Side-Chain Swaps in a Minibinder Against Dimethyladenosine Transferase

Target, dimethyladenosine transferase from Actinomycetota: MSENKKQVSVTRIIPADAQRIFDVVADPTLHHVIDGSGSVQGAAGEPRKLGLGDKFSTSMRIVVPYRITNKVLEYEDGRLIAWAHMAGWRWRYEFEPIEDGPDAGSTRVTETFDWSTSVAGPYIEFMKFPKKNLKSMEATLSRLDAFVENTASPL

Starting binder: QHFSPGELLAYAALALFLRREAREIGRPEEAERVLRLVRERAPALEIVAAIRRFAGGDPEREGSALLLYHMILKNQ

This is the structural model for those sequences.
């Protein structure tokens, strides 16, 4: 792991196949269900699956209402999805099937906050947001786990 | 009024974004107007309106500028 990557990650083993978990994260209408920060509002519209280069908008709950548009920048169906907005910090999800051992059949899910390309990098570092975000990132993985375990169909 | 260190860094982020985008769309005066209003602590609605005018109907530019302005508000 590189010391200068400007990213932080959390990992959770979730007892579901990688594609099923990926399909939940790849559907922006479900983001409000799994969001551990409390900032993502519900999305209107039909369920859909994001692909590389797709754009999606999220309404944010704050003092001043606003919308953020994200673009999918990294993509491998069932294994990797990442998106960023124009201010440049990036959310990445990686899905690694576990083939052997007591967790065989489960998936190692890694959520990463990456600010390496952000105009706000010095502010993010000064405010200690990478460290502060770790709890909400863990909560997102916990809510994702609960969602996939409690549904008959991930889509 | 003086900016706290967090407010100053958030302001710098907004300024970098607006000036970068101003070069792309040819609106340097509008970017500087937004930044002046922020430095003067103008009413938030006036600053939001200036940001929307700067964005010129581009929702991605508008959303990201408003996000960066929100960072300043959180430090006031």
């Amino acid at each position: 792991m590189s010391e200068n990557k400007k990213q932080v990650s959390v990992t959770r083993i979730i007892p579901a196949d990688a594609q099923r978990i990926f399909d939940v994260v790849a559907d922006p209408t479900l983001h409000h269900v799994i969001d551990g920060s409390g900032s993502v509002q519900g999305a209107a519209g039909e369920p859909r699956k994001l692909g590389l280069g797709d754009k999606f908008s999220t309404s944010m709950r704050i003092v001043v209402p606003y919308r953020i548009t994200n673009k999918v920048l990294e993509y491998e169906d069932g294994r990797l999805i990442a998106w960023a907005h124009m201010a440049g910090w990036r959310w990445r999800y990686e899905f690694e099937p576990i083939e052997d051992g007591p967790d065989a059949g489960s998936t190692r899910v890694t959520e990463t906050f990456d600010w390496s390309t952000s105009v706000a990098g010095p502010y993010i570092e000064f405010m200690k947001f990478p460290k502060k975000n770790l709890k909400s990132m863990e909560a997102t993985l916990s809510r994702l786990d609960a969602f996939v375990e409690n549904t008959a169909s991930p889509l | 009024q003086h900016f706290s260190p967090g407010e100053l860094l958030a302001y710098a982020a907004l300024a970098l974004f607006l000036r970068r985008e101003a070069r792309e769309i040819g609106r340097p005066e509008e970017a500087e107007r937004v930044l002046r209003l922020v430095r003067e602590r103008a009413p938030a609605l006036e600053i939001v309106a200036a940001i929307r005018r700067f964005a010129g109907g581009d929702p991605e530019r508008e959303g990201s500028a408003l996000l960066l302005y929100h960072m300043i508000l959180k430090n006031q």

Every structure and binding effect described here was predicted by computation, not measured.

Trial 1. Relative to the starting binder, swapping leucine 9 to isoleucine and leucine 73 to glycine made the predicted interaction far weaker. Leu9, in the first helix, had rested against the target's Pro122, Tyr123 and Phe126, while Leu73, in the fourth, had no steady target contact. The variant could not be placed reliably. Isoleucine's branching may have fitted poorly, or glycine may have destabilized its helix.

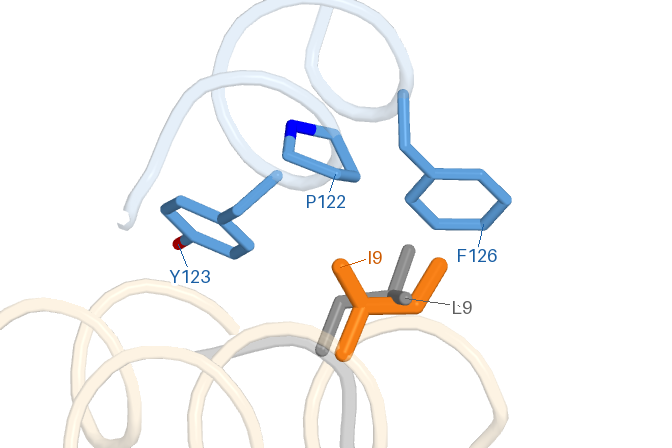
Leucine 9 to isoleucine beside the target's Pro122, Tyr123 and Phe126, with the old side chain gray, the new one orange and target residues blue. These views use one predicted model apiece and draw its polar contacts as dashes; the text follows the consensus of the predictions, so the two can differ.

Trial 2. Following swaps of glutamate 60 to lysine and leucine 73 to methionine, the binder was predicted to bind more weakly. Glu60, in the fourth helix, had formed a salt bridge with the target's Lys55 and touched its Thr69 and Met86. No dependable model emerged. Repulsion between the lysines was plausible, though the swaps were not tested separately.

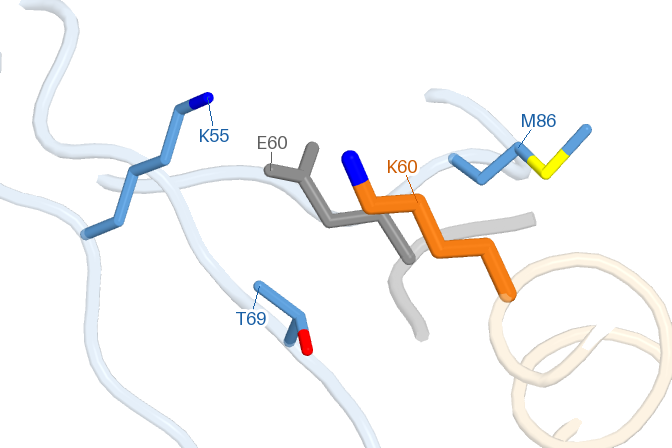
Glutamate 60 to lysine near the target's Lys55, Thr69 and Met86.

Trial 3. For leucine 67 to phenylalanine with leucine 68 to phenylalanine, the computed verdict was a roughly equivalent binder. In the fourth helix, Phe67 kept leucine's contacts with the target's Ile68, His85 and Trp89 and added its Met60 and Ala87. Phe68 stayed against the target's Ala87 and Val119. However, the binder's Arg20 and Glu60 lost hold of the target's Met86, perhaps offsetting any gain. The leucines were retained.

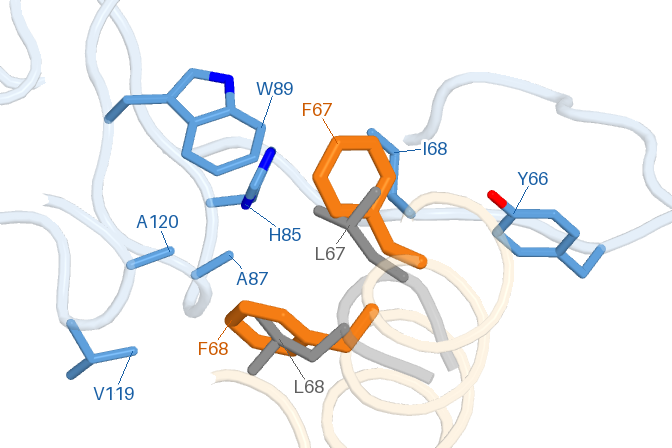
Leucines 67 and 68 to phenylalanine among target residues including Ile68, His85, Ala87, Trp89 and Val119.

Trial 4. With histidine 70 swapped to arginine, the predicted grip on the target tightened. Either side chain reached from the fourth helix to the target's loop residue Ile62, and the binder's Glu21 now touched the target's Met86. Arginine's long, flexible chain may have suited the loop better, though the contacts offered little explanation. This became the best design so far.

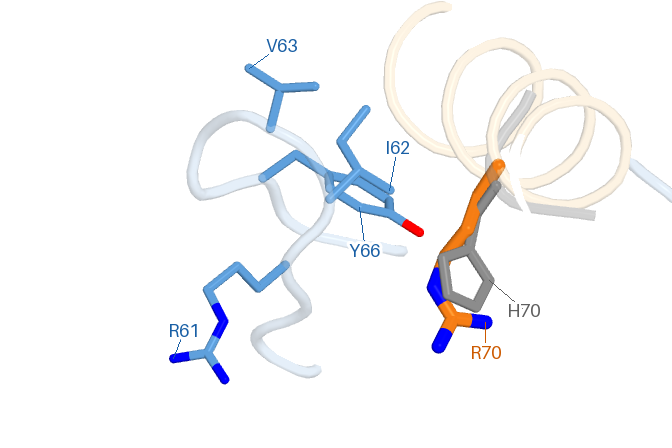
Histidine 70 to arginine beside the target's Arg61, Ile62, Val63 and Tyr66.

Trial 5. Introducing a swap of glycine 63 to glutamate lowered predicted binding against the best design so far. Glycine, in the fourth helix, had only grazed a target strand. Glutamate lay against that strand's Ile68 and hydrogen-bonded to Thr69, including its backbone. Yet the binder's Ser64 lost its hold on the target's Met86, and its Leu45 left the target's Val63. The long side chain may have displaced its neighbors, and glycine stayed.

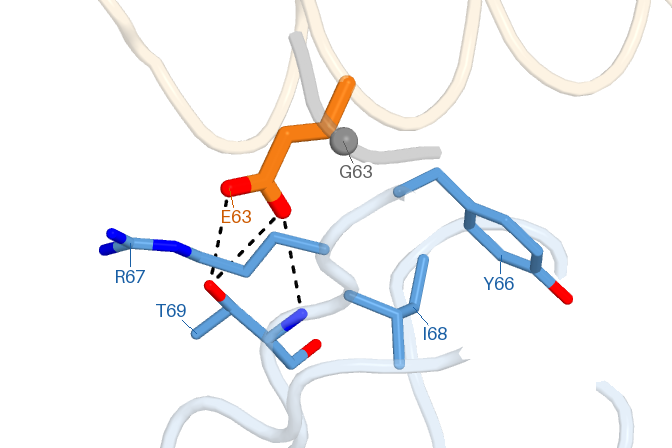
Glycine 63 to glutamate along the target's Tyr66, Arg67, Ile68 and Thr69.

Trial 6. Relative to the best design so far, asparagine 75 to histidine made the modelled interaction stronger. Near the end of the fourth helix, histidine preserved asparagine's hydrogen bond to the target's Tyr123 and also packed against Tyr123 and Met127. A ring able to do both probably suited this partly polar spot. The swap was carried forward.

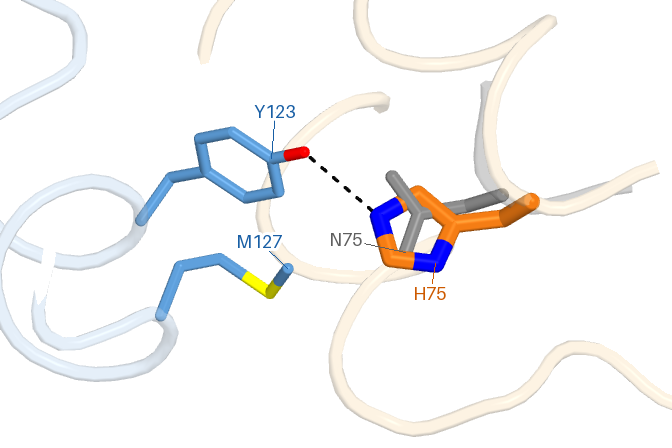
Asparagine 75 to histidine beside the target's Tyr123 and Met127.

Trial 7. Following the swap of proline 59 to glutamate, the binder was expected to bind more strongly. Proline had brushed the target's Arg67, and glutamate only brushed its Ser57, Arg67 and Thr69. Such light contacts left the gain unexplained, although a negative charge near arginine may have helped. Glu59, in the fourth helix, was kept.

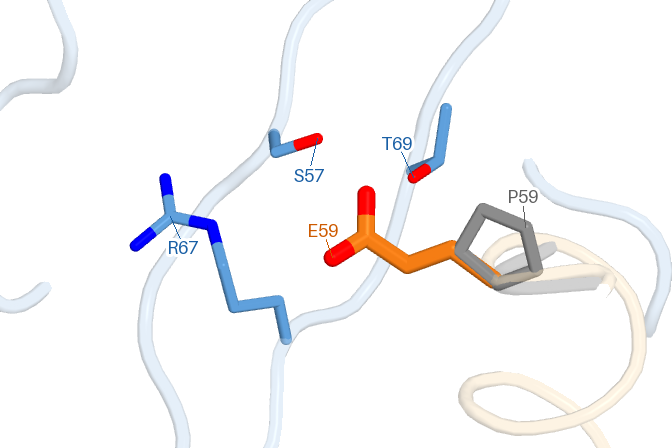
Proline 59 to glutamate near the target's Ser57, Arg67 and Thr69.

Trial 8. For leucine 9 to lysine, the computed verdict was an impaired binder. Lysine still lay against the target's Tyr123 and Phe126 but lost Pro122. A slender, charged side chain probably covered this nonpolar helical patch less well, and leucine remained.

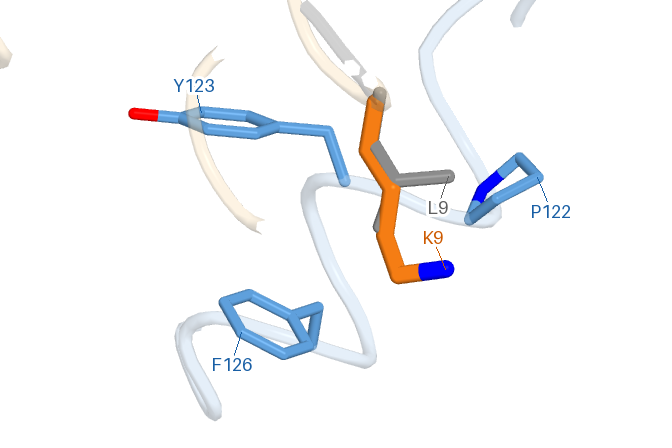
Leucine 9 to lysine against the target's Pro122, Tyr123 and Phe126.

Trial 9. With phenylalanine 17 swapped to arginine and leucine 68 to valine, the predicted grip loosened greatly. Phe17, in the first helix, had covered the target's Met86, and Leu68 had met its Ala87 and Val119. The variant's position was uncertain. Adding charge at one hydrophobic contact and shortening another could each have hurt, and both swaps were dropped.

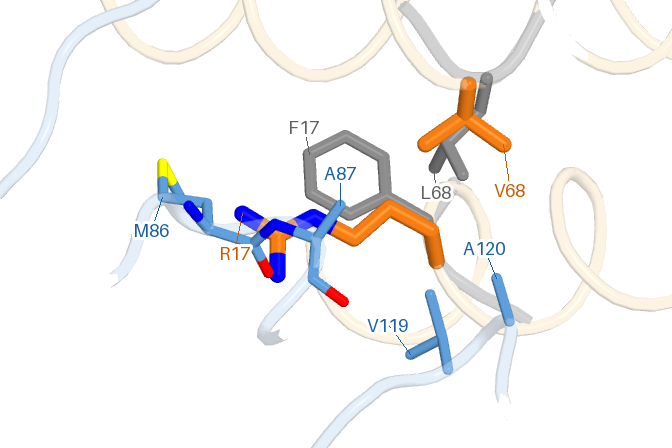
Phenylalanine 17 to arginine and leucine 68 to valine, laid onto the earlier design's pose, near the target's Met86, Ala87, Val119 and Ala120.

Trial 10. Introducing proline 5 to lysine and alanine 13 to serine raised predicted binding. Both first-helix positions kept their target partners, Phe126 and Ala120 respectively. The binder's Ser64 gained a hydrogen bond to the backbone of the target's Ala87, while its Met71 lost the target's Trp89. The contacts singled out neither swap, and both entered the best design so far.

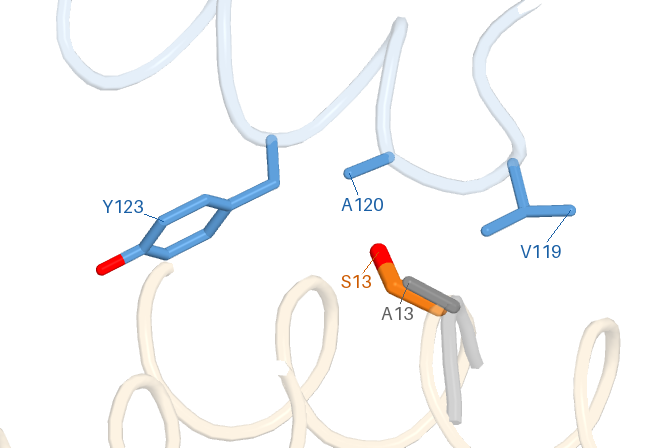
Alanine 13 to serine beside the target's Val119, Ala120 and Tyr123.

Trial 11. Relative to the best design so far, serine 13 to histidine with alanine 44 to serine made the predicted interaction far weaker. Ser13 had sat against the target's Ala120, and Ala44, in the third helix, had grazed its Val63. No reliable arrangement was found. Histidine may have crowded a space that had accepted alanine and serine, but the second swap could also have contributed.

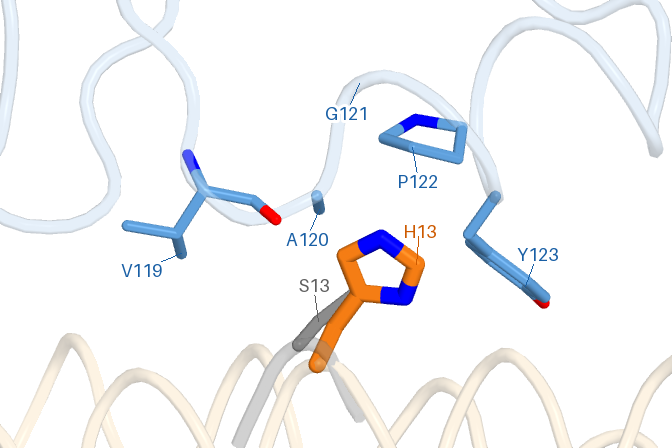
Serine 13 to histidine beside the target stretch from Val119 to Tyr123.

Trial 12. Following the swap of alanine 44 to tyrosine, the binder was predicted to bind more weakly. The large ring found no steady target partner. The binder's Leu9, Leu45 and Glu59 also lost contact with the target's Pro122, Val63 and Arg67 respectively, suggesting a shift in how the binder sat. Alanine was retained.

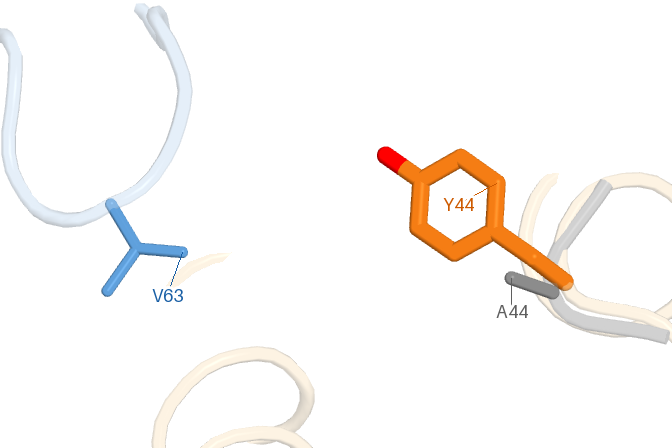
Alanine 44 to tyrosine near the target's Val63.

Trial 13. For leucine 67 to lysine, the computed verdict was a severely impaired binder. Lysine touched the same target residues, Ile68, His85 and Trp89, while the binder's Ser64 lost its bond to the backbone of the target's Ala87. Since phenylalanine had been tolerated in Trial 3, the likely cost was burying a charge in a largely nonpolar site. Leucine stayed.

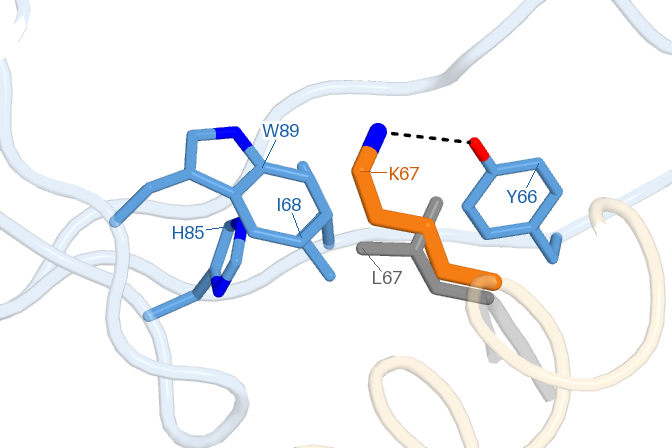
Leucine 67 to lysine among the target's Tyr66, Ile68, His85 and Trp89.

Trial 14. With glutamate 60 swapped to methionine and glycine 63 to serine, the predicted grip tightened. Met60 gave up the salt bridge but still touched the target's Lys55, Thr69 and Met86, and extended to its Asn70, Lys71 and His85. Ser63 met the target's Ile68 and bonded to its Thr69 backbone, as glutamate had, but without dislodging the binder's Ser64. The binder's Arg70 gained a bond to the backbone of the target's Ile62, although the binder's Arg52 lost one to that of the target's Pro65. Broader packing and a compact hydrogen-bond donor may both have helped, and the pair was carried forward.

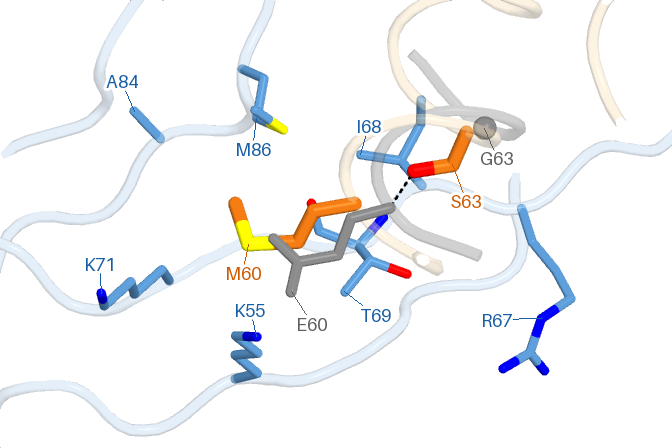
Glutamate 60 to methionine and glycine 63 to serine against target residues including Lys55, Ile68, Thr69, Lys71 and Met86.

Trial 15. Introducing alanine 10 to valine and arginine 20 to valine sharply lowered predicted binding. In the first helix, Val10 still touched the target's Tyr123, but Val20 could not replace arginine's hydrogen bond to the backbone of the target's Met86. A new bond from the binder's Ser13 to the backbone of the target's Val119 did not compensate. The lost arginine or valine's poor fit to helices could have been responsible, and neither swap was kept.

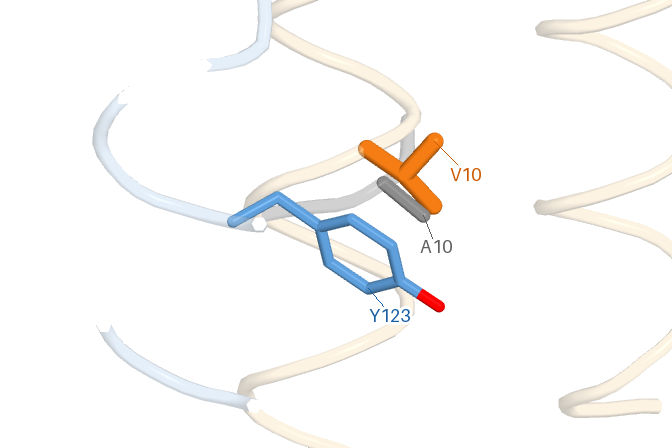
Alanine 10 to valine beside the target's Tyr123.

Trial 16. Relative to the best design so far, leucine 9 to glycine made the modelled interaction weaker. Glycine merely grazed the target's Tyr123, abandoning Pro122 and Phe126, and the binder's Leu16 lost the target's Val119. A new salt bridge between the binder's Glu59 and the target's Arg67 was apparently too little to offset the lost packing.

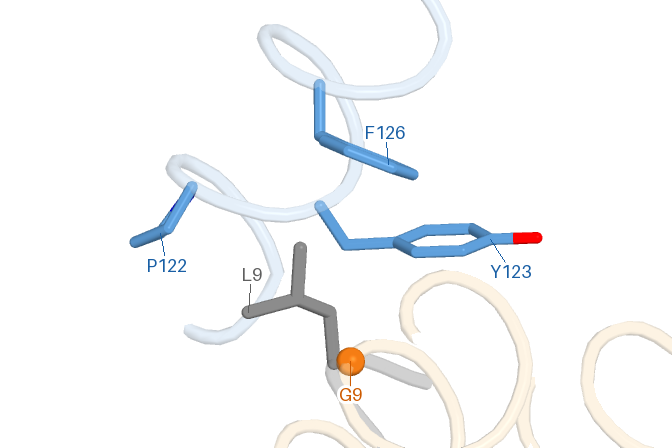
Leucine 9 to glycine facing the target's Pro122, Tyr123 and Phe126.

The best design overall came from Trial 14 and carried Lys5, Ser13, Glu59, Met60, Ser63, Arg70 and His75. It was predicted to bind far better than the starting binder, through a confidently modelled interface.

Final binder: QHFSKGELLAYASLALFLRREAREIGRPEEAERVLRLVRERAPALEIVAAIRRFAGGDEMRESSALLLYRMILKHQ

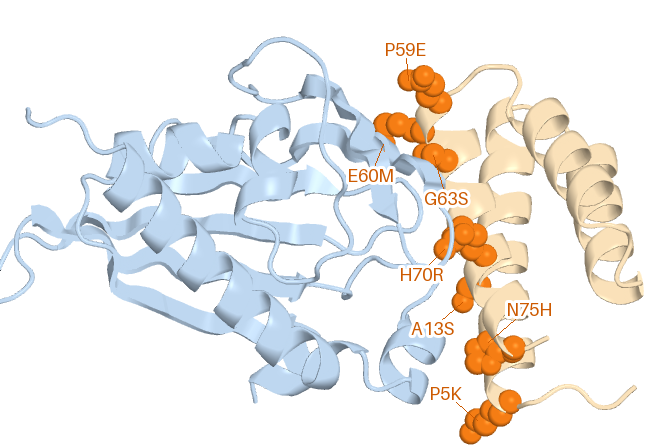
The whole final complex, with the target pale blue, the binder pale orange and side chains that differ from the start as orange spheres.

The predictions favored hydrophobic coverage by the binder's first and fourth helices. Leucine was preferred at binder position 9, against the target's Pro122, Tyr123 and Phe126, and a sizeable nonpolar residue at 67, against its Ile68, His85 and Trp89. The binder's Phe17 and Leu68 added packing, and its Arg20 and Ser64 bonded to the backbone of the target's Met86.

Around this core, the predictions favored arginine at binder position 70, histidine at 75 and glutamate at 59. Methionine at 60 with serine at 63, and lysine at 5 with serine at 13, were supported only as pairs. The swaps to avoid were lysine at 9 or 67, glycine at 9, glutamate at 63 and tyrosine at 44, with more tentative evidence against bulk at 13, positive charge at 60, and loss of Phe17 or Arg20.